# Mutating a minibinder against a DUF1289 domain-containing protein

The binder covered a long helical face and a neighbouring loop on its target, a DUF1289 domain-containing protein from Azospirillaceae. The helix presented a patch of valine and methionine side chains among arginines and acidic residues, while the loop offered leucines, glycines and further charged groups. The binder, a minibinder of 84 residues, met the loop with its first two helices and the helical face with its second and third.

Target sequence: MKASADTSSPCVKRCGFEGGLCRGCLRTRAEVKGWKQLPDERKAEINARVRTEIAAVAGVREMRKLDKRIRKLEAKLEALRDKRAAIAGTSADARIRLVAG

Starting binder sequence: SRLFRRLISMIESSNLSDQAKYLLTLFVFDIIDDLEEGELEADDEEELENMARLWREMFAERGVSDDDVVEMMDEIIRVVRRSQ

The two are predicted to dock like this:
């Protein structure tokens, strides 16, 4: 199977270079400015890094979304358990008054 | 945004390694993107701490886990919380 190096420009037109990185494509400023002069090997290396970083960030975002949903469900479960306990506590409290009286 | 520039300036002015600064910049991008998209509120301390924990795990997988990096992440979180 022939391995194909990706040398295409990864520009997504969301470029902003705060911190020396493009927010959209994750290339450094130097990498973007010098792209056309880079050998294909260097372009493929940069693209592989960018792809790896995008996947890593997406993974962290997905895990955070799952944790947030889990927390919401746990809060609902706890609210239901509290409601159930309040009903049980009311019955126990009524029984305590009868014994004390 | 002022928050974005402040966070990037904190990273750039640090004595951390280039790899640590690179990863911290990605962390800041993620925070800023989530705030702008409404997926994160700056005053949601629990969500911010969970985000920092997940990013620390990713940093550790990359061999970037010393105390100075952890402290910078904590400072970034504190600045985000105060931006509210």
């Amino acid at each position: 199977m022939k391995a194909s190096a990706d040398t295409s420009s990864p520009c997504v037109k969301r470029c902003g270079f705060e911190g020396g990185l493009c927010r959209g494509c994750l290339r450094t400023r130097a990498e973007v400015k010098g792209w056309k002069q880079l050998p294909d090997e260097r372009k493929a290396e940069i693209n592989a890094r960018v792809r790896t970083e995008i996947a890593a960030v997406a993974g962290v975002r997905e895990m955070r979304k799952l944790d947030k949903r889990i927390r919401k469900l746990e809060a609902k479960l706890e609210a239901l358990r509290d409601k159930r306990a309040a009903i049980a506590g009311t019955s126990a409290d009524a029984r305590i008054r009868l014994v004390a009286g | 945004s002022r928050l974005f520039r402040r966070l990037i300036s904190m990273i750039e002015s640090s004595n951390l390694s280039d790899q640590a600064k690179y990863l911290l910049t990605l962390f800041v991008f993620d925070i800023i993107d989530d705030l702008e998209e409404g997926e994160l509120e700056a005053d949601d301390e629990e969500e911010l701490e969970n985000m920092a924990r997940l990013w620390r795990e990713m940093f550790a997988e990359r061999g970037v886990s010393d105390d100075d990096v952890v402290e910078m992440m904590d400072e970034i979180i504190r600045v985000v919380r105060r931006s509210q």

All structures and changes in binding described here were computational predictions, not experimental observations. Each mutant was made from, and compared with, the reference: the best design up to that point, initially the starting binder.

## R62K

R62K, in binder helix 3, was predicted to be damaging. The arginine had formed a salt bridge with target E53, whereas the lysine could not be placed reliably. Lysine kept the positive charge, so the longer reach or forked tip of arginine may have mattered, although the uncertain placement left this tentative. R62 was retained.

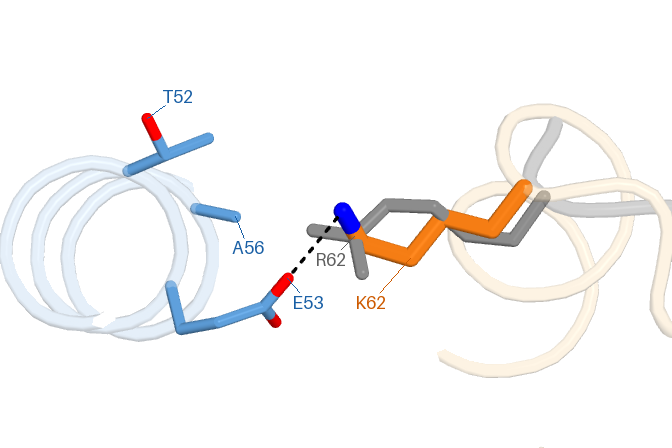
R62K beside target T52, E53 and A56, with the old side chain in gray, the new one in orange and target residues in blue. Each close-up shows one of several predicted models, with close polar atoms joined by dashes; the discussion ignores those that don't recur across predictions.

## I32L

The helix 2 mutation I32L was predicted to be tolerated, with no clear gain. Isoleucine and leucine both only grazed target R23, so rearranging the branches of this peripheral side chain probably mattered little. The reference stayed as it was.

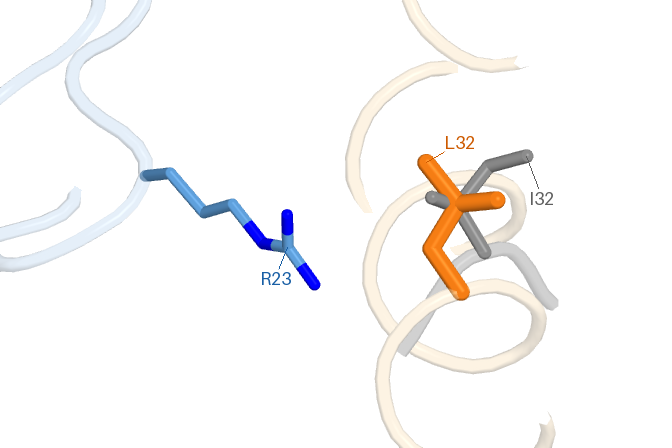
I32L next to target R23.

## I8K

I8K, in helix 1, was expected to leave binding about the same. Lysine lay against target E18 and G19, as isoleucine had, perhaps because its hydrocarbon stem could serve a similar role. Its charge produced no salt bridge with E18, and the mutation was not adopted.

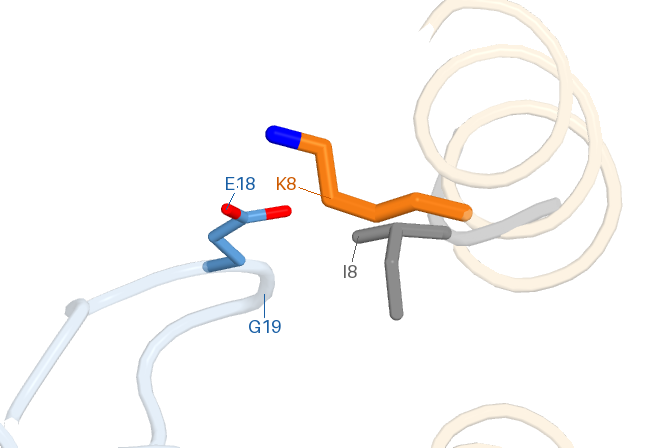
I8K with target E18 and G19.

## L26A

Shortening a helix 2 side chain through L26A was predicted to diminish binding. The binder's leucine had rested on target L26 and E53, but alanine made only glancing contact with target V57. The lost packing probably outweighed new polar contacts elsewhere, including a salt bridge from binder D30 to target R64. Leucine was kept.

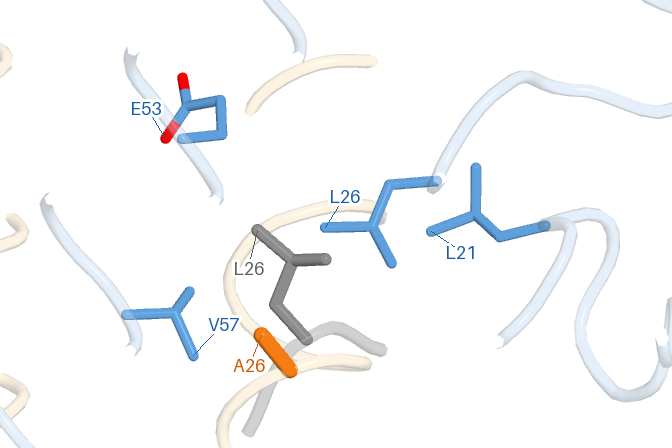
Binder mutation L26A among target L21, L26, E53 and V57.

## E39Y

The E39Y mutant, altered in a binder loop, was predicted to bind worse. Glutamate had brushed target R64, K65 and K68, and tyrosine lay just as loosely near R61, R64 and K68. These faint contacts did not explain the result, though removing a negative charge beside so basic a surface may have contributed. The mutant was set aside.

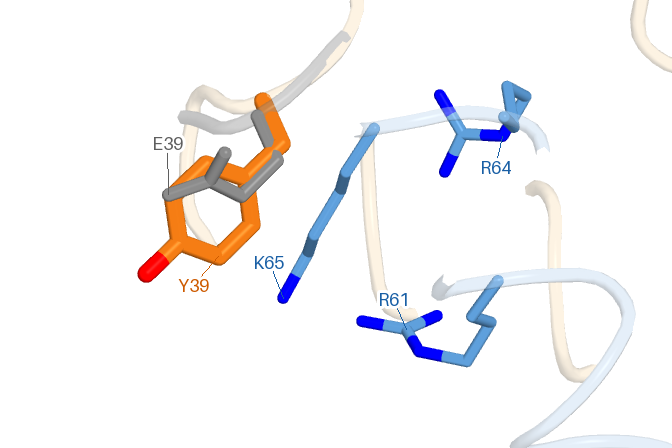
E39Y near target R61, R64 and K65.

## F4W

F4W, in helix 1, was expected neither to help nor to hurt. Tryptophan leaned on target E18 and R23 just as phenylalanine had. The larger ring found no new partner, and the starting design remained the reference.

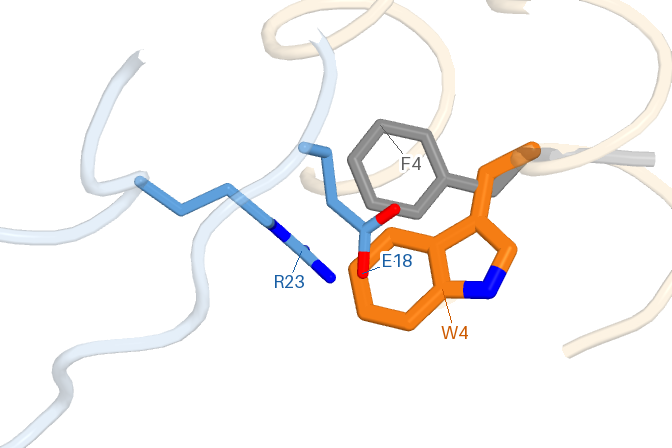
F4W alongside target E18 and R23.

## D30Y

D30Y, in helix 2, was predicted to boost binding. Aspartate had packed against target R61 and formed a salt bridge with it. Tyrosine gave up the bridge but kept the packing and hydrogen-bonded to target R64, while binder E47 gained contact with target K68.

Arginine offers a hydrocarbon stem and a flat, hydrogen-bonding tip as well as a charge, so a ring bearing a hydroxyl plausibly suited this site better than a short acid. The D30Y mutant became the reference.

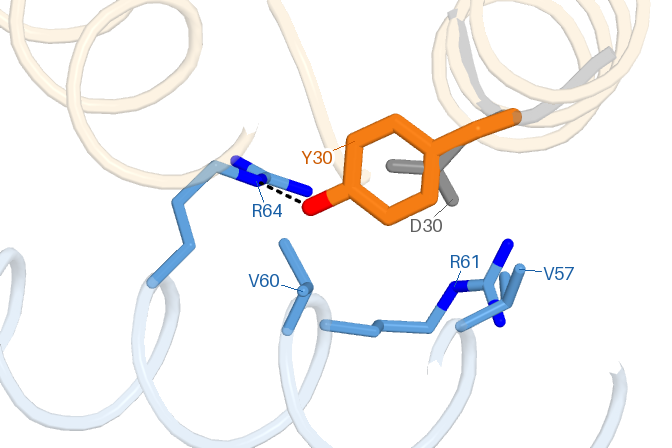
D30Y with target V57, V60, R61 and R64.

## W55I

In helix 3, W55I was expected to hurt. Tryptophan had spanned target V57 and V60, whereas isoleucine reached only V60. Although binder M58 gained contact with target A56 and binder E37 paired with target R61, the smaller side chain probably covered the valine patch too poorly. W55 stayed.

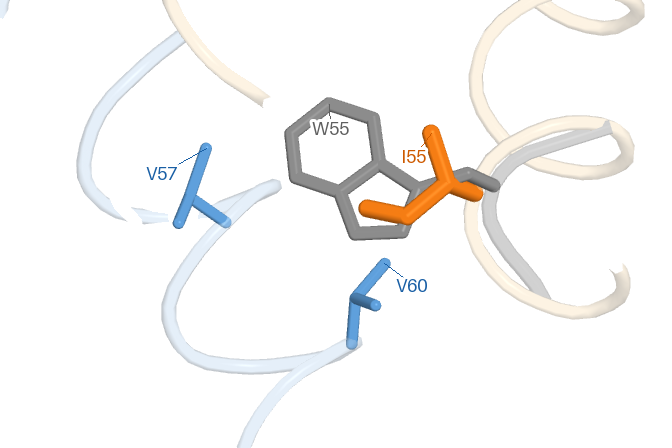
W55I opposite target V57 and V60.

## F29L

A loss of binding was predicted for F29L, in helix 2. Phenylalanine had sat against target L21, R23 and L26, and leucine kept only L21 and R23. Binder F4 and I8 also lost contacts with the target loop, and the hydrogen bond from binder Y30 to target R64 disappeared. A broad, flat ring seemed to fit this loop better than a branched chain, and the mutation was dropped.

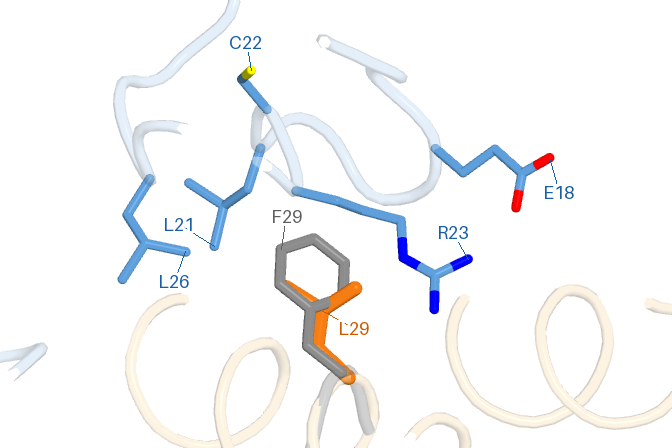
F29L beside target E18, L21, C22, R23 and L26.

## L54N

L54N, in helix 3, was predicted to be severely damaging. Leucine had nestled against target M63 and R64, but asparagine left both and scarcely reached V60. The neighbouring salt bridge between binder R53 and target D67 was also lost. A short polar amide was probably a poor match for methionine and the nonpolar stem of arginine. The reference kept L54.

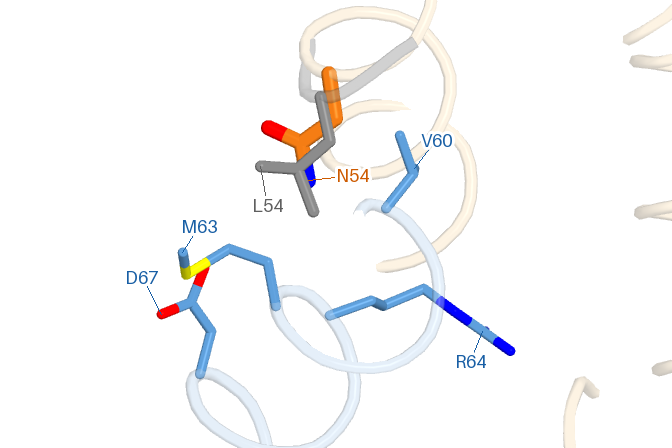
L54N with target V60, M63, R64 and D67.

## M51W

Enlarging a helix 3 residue with M51W was predicted to diminish binding. Methionine had contacted target R64, and tryptophan extended this to V60 and R61. However, the hydrogen bonds from binder Y30 to target R64 and from binder Y22 to target R49 were lost. The bulky ring may have disturbed the surrounding interface more than its extra packing repaid, and M51 was retained.

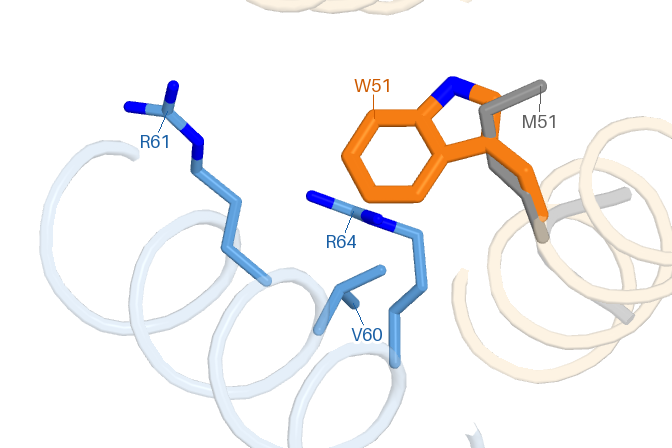
M51W against target V60, R61 and R64.

## I32Y

I32Y, in helix 2, was predicted to be tolerated but brought no advantage. Tyrosine settled against target R23, which isoleucine had hardly met, while binder F4 lost its contact with that arginine. One contact may simply have replaced another. As with I32L, the reference did not change.

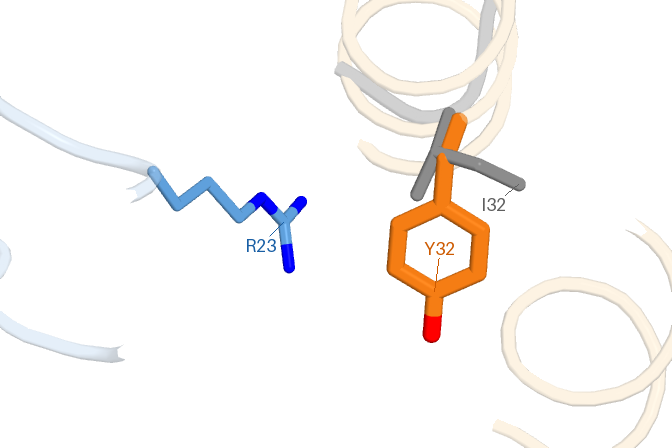
I32Y beside target R23.

## E46R

The charge reversal E46R, in helix 3, was expected to make little difference. Glutamate had formed a salt bridge with target R71; arginine still lay against R71 but brought like charges together. The contacts did not readily explain this tolerance, though binder E47 also paired with R71, and binder Y30 gained packing with target V60. E46R was not carried forward.

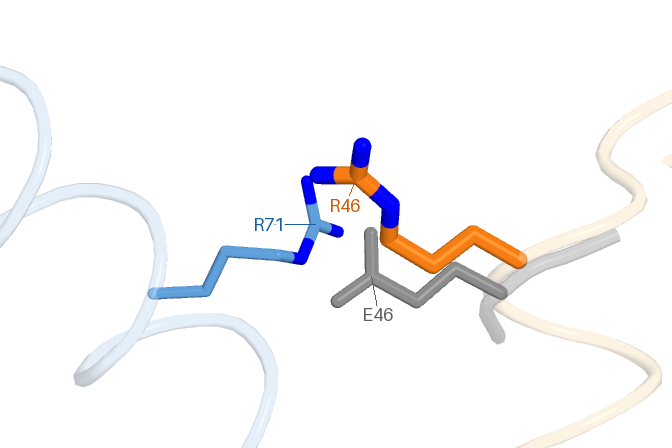
E46R facing target R71.

## Y22R

Y22R, in helix 2, was predicted to be advantageous. Tyrosine had packed against target L21 and E53 and hydrogen-bonded to R49. Arginine preserved the L21 contact, lay along R49 and formed a salt bridge with E53. Binder R62 meanwhile exchanged its own bridge to E53 for a hydrogen bond to target T52, and binder M58 met target A56.

This arrangement apparently outweighed both the nearby positive charge of R49 and the loss of a salt bridge between binder E36 and target R23. Y22R+D30Y became the reference.

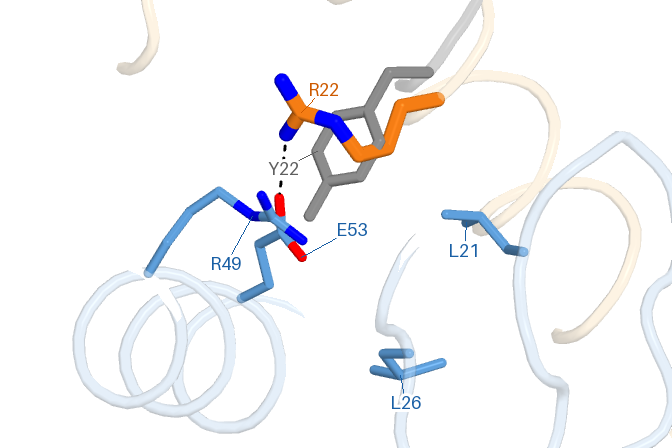
Y22R among target L21, L26, R49 and E53.

## L54E

The helix 3 mutant L54E was predicted to bind worse. Glutamate kept leucine's contact with target R64 but lost M63 and placed a negative charge near target D67. That aspartate in turn lost its hydrogen bond to binder N50 and its salt bridge with binder R53. Together with L54N, this suggested that the site favored nonpolar packing, and leucine remained.

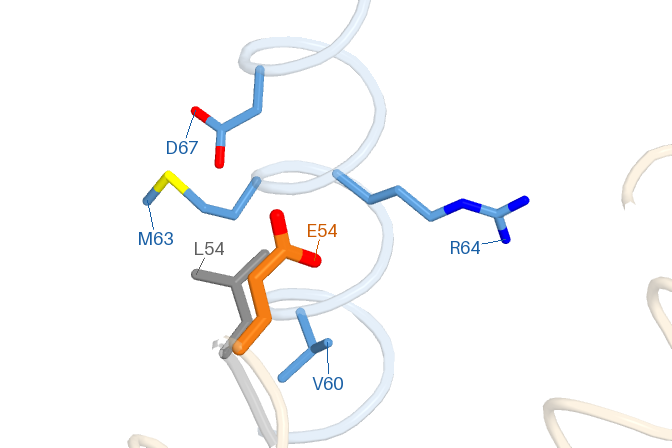
L54E near target V60, M63, R64 and D67.

## Y30L

Y30L, in helix 2, was expected to hurt binding. In the reference, tyrosine lay against target V57 and R61 and hydrogen-bonded to R64, whereas leucine kept only the R61 contact. Like aspartate, leucine presumably lacked tyrosine's combination of reach, ring surface and a polar tip. Y30 was kept.

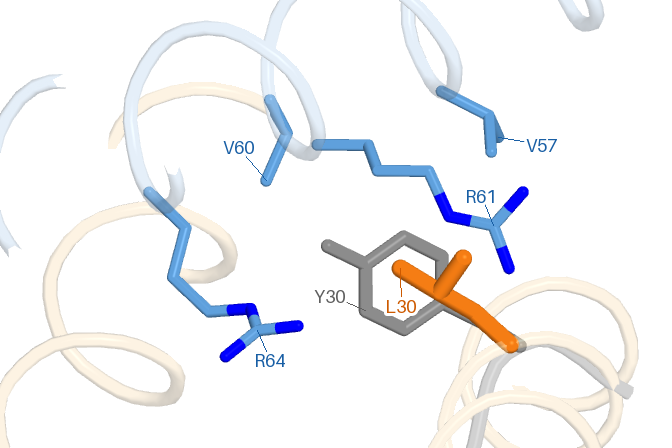
Y30L alongside target V57, V60, R61 and R64.

## F29Y

Adding a hydroxyl in helix 2 through F29Y was predicted to boost binding. Tyrosine maintained the packing against target L21 and R23, traded target L26 for G19, and hydrogen-bonded to the backbone of L21. Loops often expose unpaired backbone groups, and reaching one while preserving the ring that F29L had removed was a likely source of the gain. F29Y was carried forward.

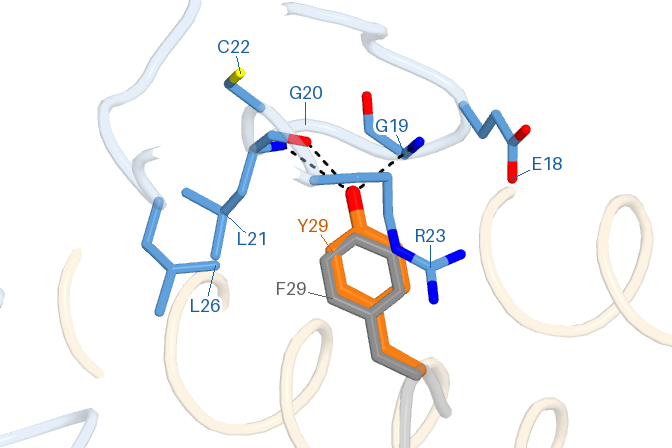
F29Y with target E18, G19, G20, L21, C22, R23 and L26.

## Y22R+F29Y+D30Y

The best design overall was Y22R+F29Y+D30Y, with all of its mutations in helix 2. It was predicted to bind far better than the starting binder, and its interface was modelled with confidence.

Final binder sequence: SRLFRRLISMIESSNLSDQAKRLLTLFVYYIIDDLEEGELEADDEEELENMARLWREMFAERGVSDDDVVEMMDEIIRVVRRSQ

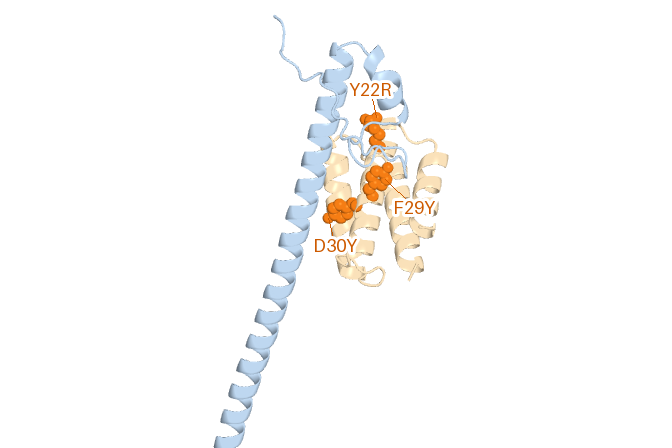
The whole final complex, with the target in pale blue, the binder in pale orange and the side chains changed by Y22R+F29Y+D30Y as orange spheres.

## What the predictions favored

The predictions favored a nonpolar centre, with binder L26 against target L21, L26 and V57, binder W55 across target V57 and V60, and binder L54 against target M63 and R64. Around it, they preferred side chains that combined packing with a polar bond: arginine at binder position 22 for target E53, tyrosine at 29 for the loop backbone, and tyrosine at 30 for target R61 and R64. Binder D33, D34 and E47 paired with target arginines, and binder N50 and R53 with target D67, although these positions were never varied.

Binder positions 4, 8, 32 and 46 accepted the substitutions tried without benefit. The changes to avoid, by prediction, were smaller side chains at 26 and 55, leucine at 29 or 30, tryptophan at 51, tyrosine at 39, lysine at 62 and polar residues at 54, above all asparagine.